# Design review: a minibinder against bacterial GrpE

Target, the bacterial protein GrpE: MSVKKQETVDSSGKKIEQKKKKTSPPKGSKEKQKINDLNQQLVQNEDRHLRLIAEFDNYRRRKKKEITQMLQYEGKAIFEDLLPIIDDLDRLAEAFNNHKKSDDRSSIKEGVRLIQAKMGKFLEDWKIEPYGTPGEILDLDVHDAIMTQKKKGKKEDEILQVFQKGYTYKDKVVRHAKVIVNKK

Starting binder, 69 residues: MSEEERERRLREYMIEFFVPYDEIKFGLKALLIDLDSDDGDPDEILKIYAKRLRSPARKIRRVVEKYLR

The two are predicted to dock like this:
Amino acid sequence: MSVKKQETVDSSGKKIEQKKKKTSPPKGSKEKQKINDLNQQLVQNEDRHLRLIAEFDNYRRRKKKEITQMLQYEGKAIFEDLLPIIDDLDRLAEAFNNHKKSDDRSSIKEGVRLIQAKMGKFLEDWKIEPYGTPGEILDLDVHDAIMTQKKKGKKEDEILQVFQKGYTYKDKVVRHAKVIVNKK
Amino acid sequence: MSEEERERRLREYMIEFFVPYDEIKFGLKALLIDLDSDDGDPDEILKIYAKRLRSPARKIRRVVEKYLR
Repeated sequence: MSVKKQETVDSSGKKIEQKKKKTSPPKGSKEKQKINDLNQQLVQNEDRHLRLIAEFDNYRRRKKKEITQMLQYEGKAIFEDLLPIIDDLDRLAEAFNNHKKSDDRSSIKEGVRLIQAKMGKFLEDWKIEPYGTPGEILDLDVHDAIMTQKKKGKKEDEILQVFQKGYTYKDKVVRHAKVIVNKK
Repeated sequence: MSEEERERRLREYMIEFFVPYDEIKFGLKALLIDLDSDDGDPDEILKIYAKRLRSPARKIRRVVEKYLR
């Protein structure tokens, strides 16, 4: 029965009765016609809303899959480029432990700044960018609100604190920022 | 390995990498600030930061080695 609610069926239910009309001569009540029209509009709007939700979920799933696949193919290269930076950090730590006297602060600071530059260039070369700053407005495409607070003088959904930064890779989000937002 | 498991594993590697990476970034910045301070023995400062940076550097190395295996 796809009448499970439809044309000939005695349920019961139907409750309601007999609603299989293709002709509807007005029986003298415009209000019944208007109620039927409004109910049909409600059903159509509900179907449209559900369809839009499903389409958005499908879009989100597809984008997440694209980002994951891209990271899989390039993840090896990214992690291989990290090894020289880690080797430099190990050498720096060795130098710190063996530092005894003649090295001045300027030479040590230069070594640290060189590693910072390599770390920054690594992120730049791979288009990896951190994001999440207090004062921004919550954007559910890139932030996860993990907690709310009420703070005077702040806007609705303003980010009060960044618990964990998000990251983009080639302008695609790979991790949402975790933030605490204002609710009035 | 299924596609869903590959996705989950890749996300785990990214999380494992970014946390210690940020620890190193902040640690190096803090080291420069402490070296610019007039107070403190530079040798002691360097020993503290050598110890502080060791754990996150090892975490990143493990992530890299696991992924490249």

The site is mostly helical. A hydrophobic stretch of the target includes Phe79, Leu82, Ile86, Phe96, Val112, Met119 and Phe122, bordered by charged residues and by strands carrying Ile128 and Tyr167. The binder lays two helices along it.

No binder here has been made or tested: all structures, contacts and binding effects are predictions.

## Step 1: Glu3→Leu and Leu68→Glu

Grafting Glu3→Leu and Leu68→Glu onto the starting design leaves its predicted grip about the same. Early in the binder's first helix, position 3 trades a salt bridge with target Lys65 for nonpolar contact with target Ile67 and Thr68. At the end of the second helix, position 68 stops resting against target Lys76 and Glu80 and places a negative charge near the latter. A gain and a loss may cancel, or neither may matter much. The starting design stays.

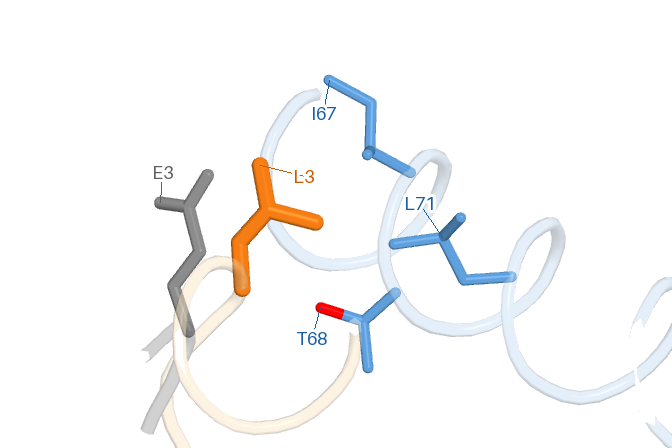
Glu3→Leu near target Ile67, Thr68 and Leu71, with the old binder laid onto the new pose, the old side chain gray, the new one orange and target residues blue. These views use one predicted model apiece and draw its polar contacts as dashes; the text follows the consensus of the predictions, so the two can differ.

## Step 2: Phe17→Tyr and Ala57→Phe

Carrying Phe17→Tyr and Ala57→Phe, the modelled complex appears far less stable than the starting one. Binder Phe17 sits among target Phe79, Leu82 and Phe122, while binder Ala57 just grazes target Ile86. The variant cannot be placed reliably, so its contacts are unknown. A buried hydroxyl at 17 or an oversized ring at 57 could each be responsible. Both mutations are dropped.

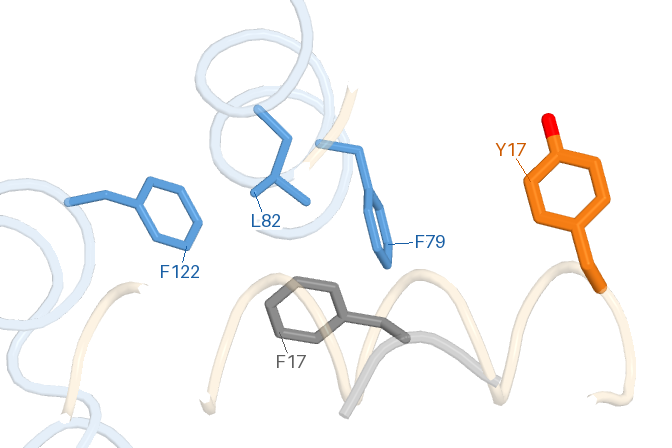
Phe17→Tyr with target Phe79, Leu82 and Phe122, the variant superposed on the earlier design's pose.

## Step 3: Leu10→Phe

Leu10→Phe is predicted to make the design bind better. In the binder's first helix, leucine lies against target Thr68 and Gln72, both polar. Phenylalanine instead reaches target Gly75, Ile78, Phe79 and Tyr169, a more hydrophobic and aromatic patch that probably suits a large ring. Binder Phe17 and Tyr21 lose some packing, but this single mutation is a net gain and gives the best design so far.

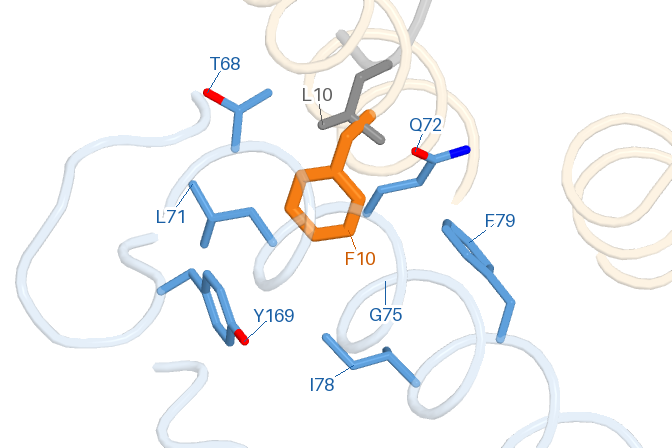
Leu10→Phe with target Thr68, Leu71, Gln72, Gly75, Ile78, Phe79 and Tyr169.

## Step 4: Asp41→Pro

With Asp41→Pro, predicted binding holds roughly steady. In the loop between the binder's helices, aspartate only brushes target Lys101. The proline's backbone accepts a hydrogen bond from target Arg105, but neighboring binder Pro42 loses its contact with that arginine. The loop seems to exchange one contact for another, and the mutation is not kept.

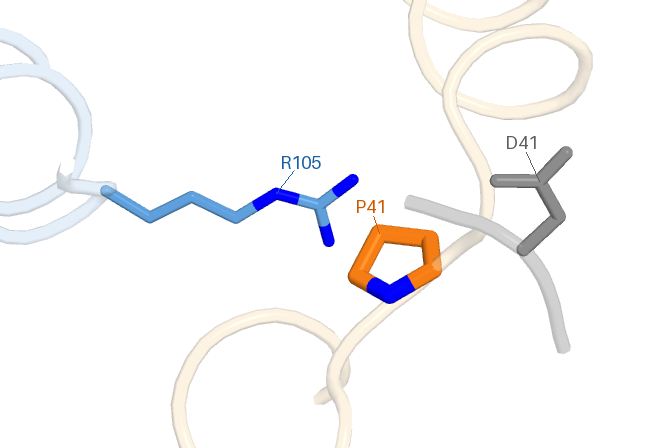
Asp41→Pro beside target Arg105, the old binder superposed on the new pose.

## Step 5: Arg11→Thr, Asp36→Tyr and Val64→Phe

Under Arg11→Thr, Asp36→Tyr and Val64→Phe, computed affinity falls sharply. Beforehand, binder Arg11 hydrogen-bonds to the backbone of target Val173, binder Asp36 pairs with target Lys109, and binder Val64 fits against target Phe79, Leu82 and Leu83. No dependable pose emerges afterward. Lost polar contacts and crowding at 64 are plausible causes that this step cannot separate. All three are discarded.

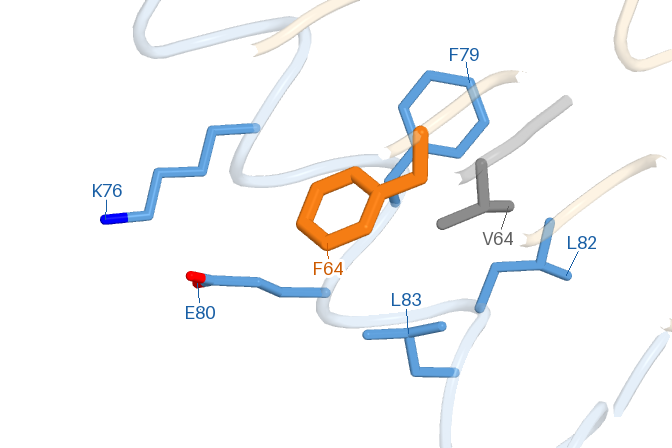
Val64→Phe with target Lys76, Phe79, Glu80, Leu82 and Leu83.

## Step 6: Met14→Glu, Ile15→Leu and Val19→Glu

The sequence containing Met14→Glu, Ile15→Leu and Val19→Glu is expected to bind more loosely. Binder position 14 gives up target Phe79 and Ile128, position 15 lets go of target Val174 and Arg175, and position 19 remains peripheral. Binder Phe10 also slips from target Gly75, Ile78 and Phe79. A carboxylate at 14 probably suits this nonpolar surface poorly, though the other mutations may contribute. None is retained.

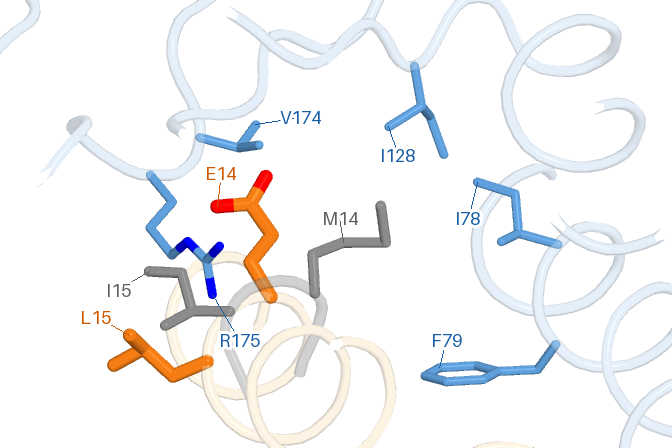
Met14→Glu and Ile15→Leu with target Ile78, Phe79, Ile128, Val174 and Arg175.

## Step 7: Val19→Lys, Ile24→Gln and Leu32→Ile

Grafting Val19→Lys, Ile24→Gln and Leu32→Ile onto the best design so far greatly loosens its predicted grip. The variant's placement is uncertain, leaving only the old contacts as clues. Binder Ile24 lies against target Leu89 and Met119, where an amide would likely lack hydrogen-bond partners. Lysine at 19 could repel target Arg175, and altered branching at 32 could disturb the fit against target Lys109 and Val112. The mutations are set aside.

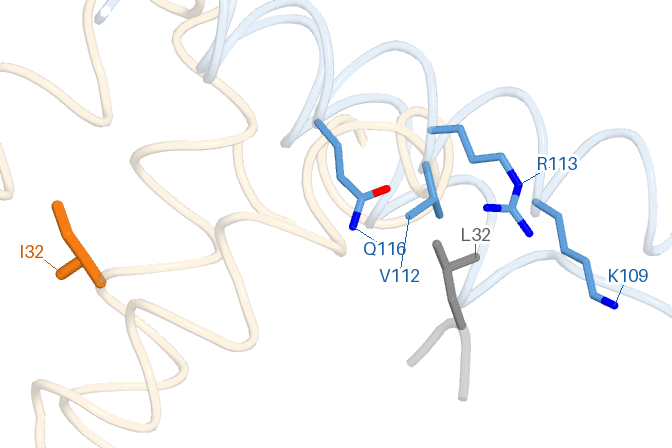
Leu32→Ile with target Lys109, Val112, Arg113 and Gln116, the variant laid onto the earlier design's pose.

## Step 8: Val63→Leu

Carrying Val63→Leu, the modelled complex appears about as stable as with the best design so far. Valine, in the binder's second helix, only skims target Phe79, and leucine finds no lasting contact. Little seems to be at stake here, and valine stays.

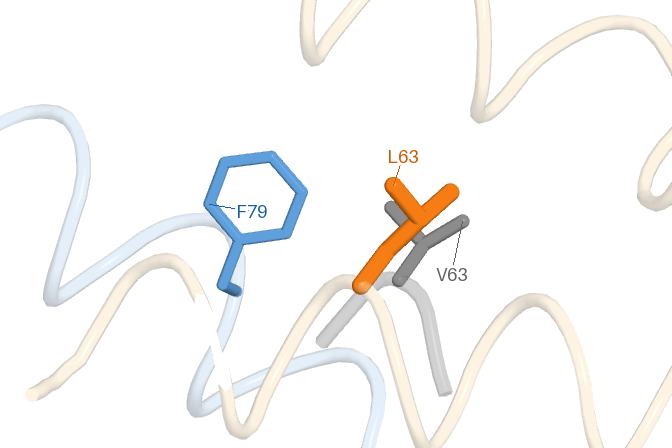
Val63→Leu with target Phe79.

## Step 9: Ile60→Arg

Ile60→Arg is predicted to make the design bind far worse. Both side chains touch target Ile86, so that contact alone does not explain the drop. The likely cost is a long, charged side chain on a hydrophobic face. Nearby, binder Val64 also loses its hold on target Leu82. Isoleucine is kept.

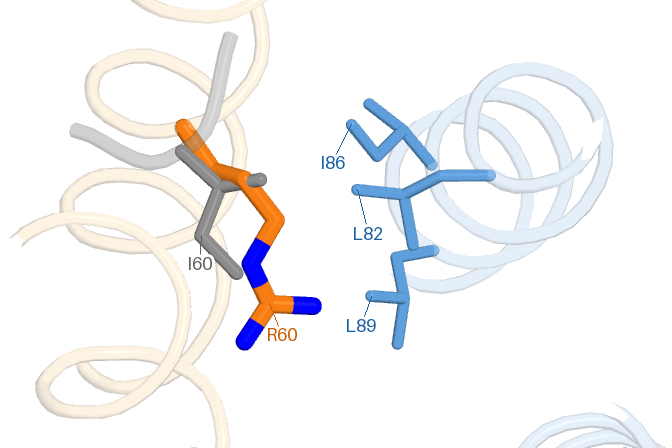
Ile60→Arg with target Leu82, Ile86 and Leu89.

## Step 10: Leu35→Met and Ala50→Ile

With Leu35→Met and Ala50→Ile, computed binding is essentially unchanged. Binder position 35 still meets target Lys109 but loses its backbone hydrogen bond to target Arg105. The larger side chain at 50 touches target Ala93 as well as Phe96, while binder Leu31 loses that same ring. Packing appears to be merely redistributed, and neither mutation goes forward.

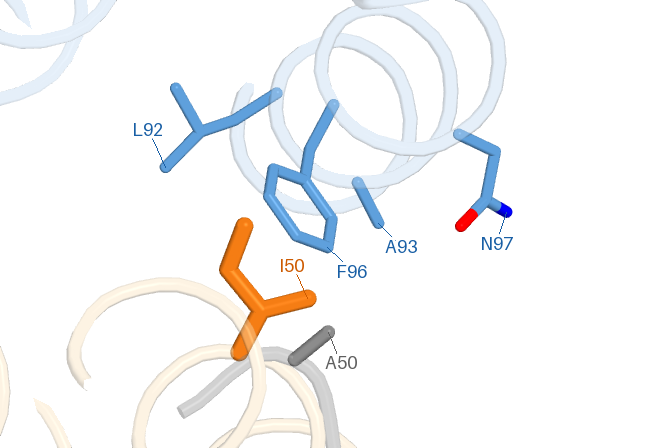
Ala50→Ile with target Leu92, Ala93, Phe96 and Asn97.

## Step 11: Tyr13→Lys and Tyr21→Met

Under Tyr13→Lys and Tyr21→Met, predicted affinity goes up. Binder position 13 leaves target Phe79 and has no regular partner. Position 21 gives up target Leu123 and a hydrogen bond to the backbone of target Met119, settling among target Leu82, Met119 and Phe122. Flexible methionine may fit this nonpolar cluster better than a rigid, hydroxyl-bearing ring, although the two mutations are not tried separately.

Contacts shift elsewhere too: binder Phe10 moves from the patch around target Ile78 to target Gln72, and binder Arg11 meets target Ile67 and Thr68. Both mutations join Leu10→Phe in the best design so far.

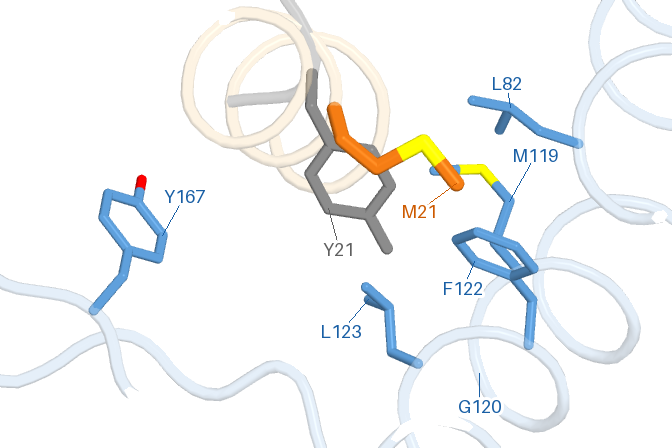
Tyr21→Met with target Leu82, Met119, Gly120, Phe122, Leu123 and Tyr167.

## Step 12: Leu32→Glu

The sequence containing Leu32→Glu is expected to bind much more loosely. Late in the binder's first helix, leucine rests on target Lys109 and Val112. Glutamate abandons both for a salt bridge with target Arg113. The ion pair apparently cannot repay the lost packing and the cost of stripping water from a charge. Leucine remains.

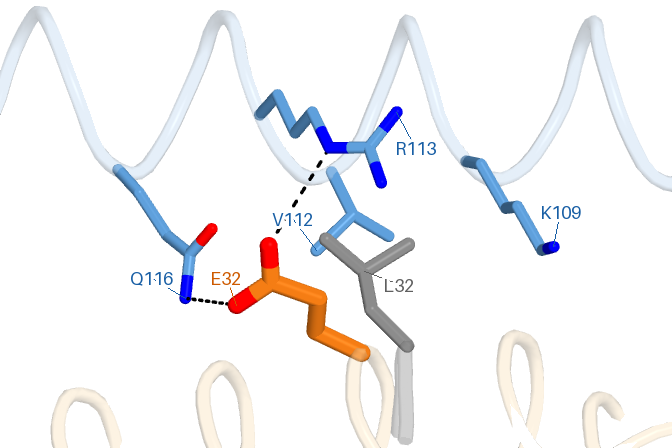
Leu32→Glu with target Lys109, Val112, Arg113 and Gln116.

## Step 13: Arg11→Phe, Val19→Thr and Lys25→Ala

Grafting Arg11→Phe, Val19→Thr and Lys25→Ala onto the best design so far improves its predicted grip. Binder position 11 leaves the target's helical Lys64, Ile67 and Thr68 for strand residues Tyr169, Lys172 and Val174, which offer a ring plenty of nonpolar surface. Position 19 trades contact with target Tyr167 for hydrogen bonds to target Gln164 and Arg175, threonine supplying a hydroxyl in a valine-sized frame. Position 25 hardly reaches the target in either form.

Binder Phe10 also regains target Gly75 and Ile78. No single mutation can be credited, and all three go forward.

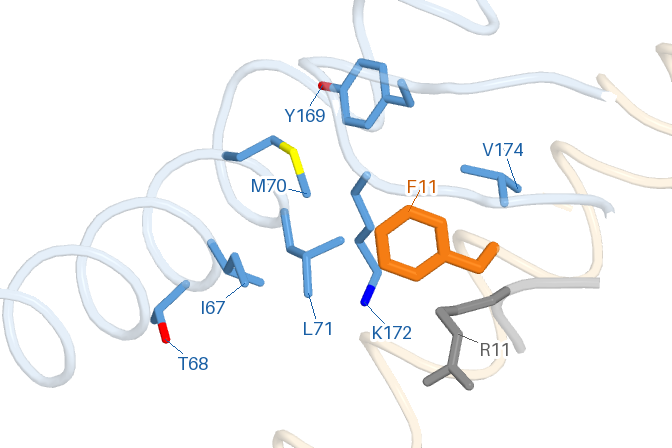
Arg11→Phe with target Ile67, Thr68, Met70, Leu71, Tyr169, Lys172 and Val174.

## Step 14: Arg6→Lys and Ile15→Lys

Carrying Arg6→Lys and Ile15→Lys, the complex is computed to be about as stable as before. Binder position 6 stays at the fringe. Lysine at 15 preserves isoleucine's contacts with target Val174 and Arg175, presumably through its hydrocarbon stem. The best design so far is unchanged.

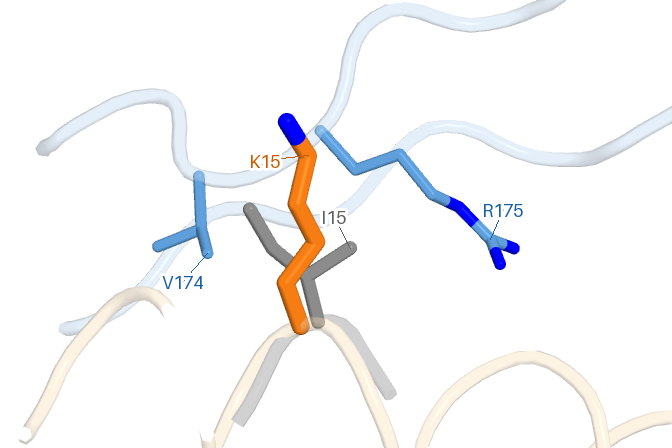
Ile15→Lys with target Val174 and Arg175.

## Step 15: Arg6→Ile and Phe10→Tyr

Arg6→Ile and Phe10→Tyr are predicted to make the design bind worse. Binder Ile6 picks up target Lys64. However, where binder Phe10 nestles among target Met70, Leu71, Gly75, Ile78, Phe79 and Tyr169, tyrosine retains only Leu71. The pocket probably accommodates a hydroxyl poorly, though an effect from position 6 cannot be excluded. Neither is adopted.

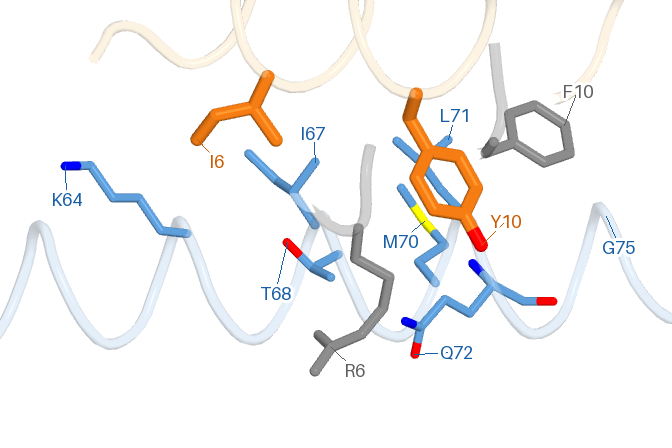
Phe10→Tyr and Arg6→Ile with target Lys64, Ile67, Thr68, Met70, Leu71, Gln72 and Gly75.

## The best design overall

The design from step 13 is predicted to bind far better than the start. It carries Leu10→Phe, Arg11→Phe, Tyr13→Lys, Val19→Thr, Tyr21→Met and Lys25→Ala.

Final sequence: MSEEERERRFFEKMIEFFTPMDEIAFGLKALLIDLDSDDGDPDEILKIYAKRLRSPARKIRRVVEKYLR

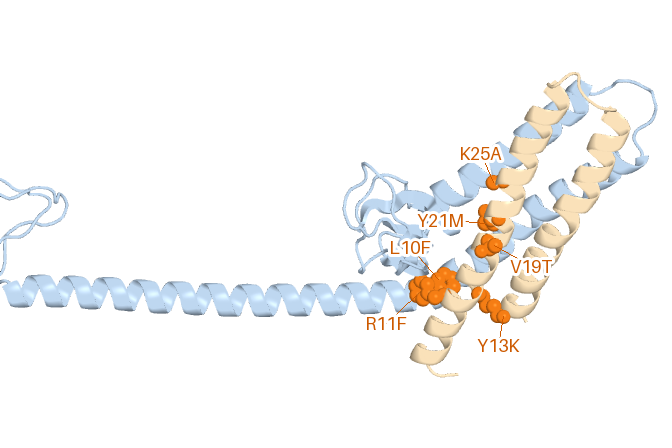
The whole final complex, target pale blue and binder pale orange, with side chains that differ from the start as orange spheres.

## What GrpE wants from a binder

The predictions favor a long hydrophobic face with polar contacts at its edges. The clearest gain is phenylalanine at binder position 10, beside target Ile78, Phe79 and Tyr169. Single mutations also support aliphatic side chains at 32, against target Val112, and at 60, against target Ile86. Binder Phe17, Ile24 and Val64 extend this face, though their evidence comes from combined mutations. Binder Phe11, Met21 and a hydrogen-bonding Thr19 are likewise favored as parts of combinations.

Two charged binder residues, neither varied here, flank the core: Asp22 pairs with target Lys165 and Arg175, and Arg61 with target Asp87 and Asp90. Binder positions 41 and 63 tolerate the changes tried.

The predictions disfavor charge within the hydrophobic face, as with glutamate at binder position 32 or arginine at 60, even when a salt bridge forms. More tentatively, they argue against glutamate at 14, hydroxyls on the rings at 10 and 17, an amide at 24, and bulky rings at 57 and 64.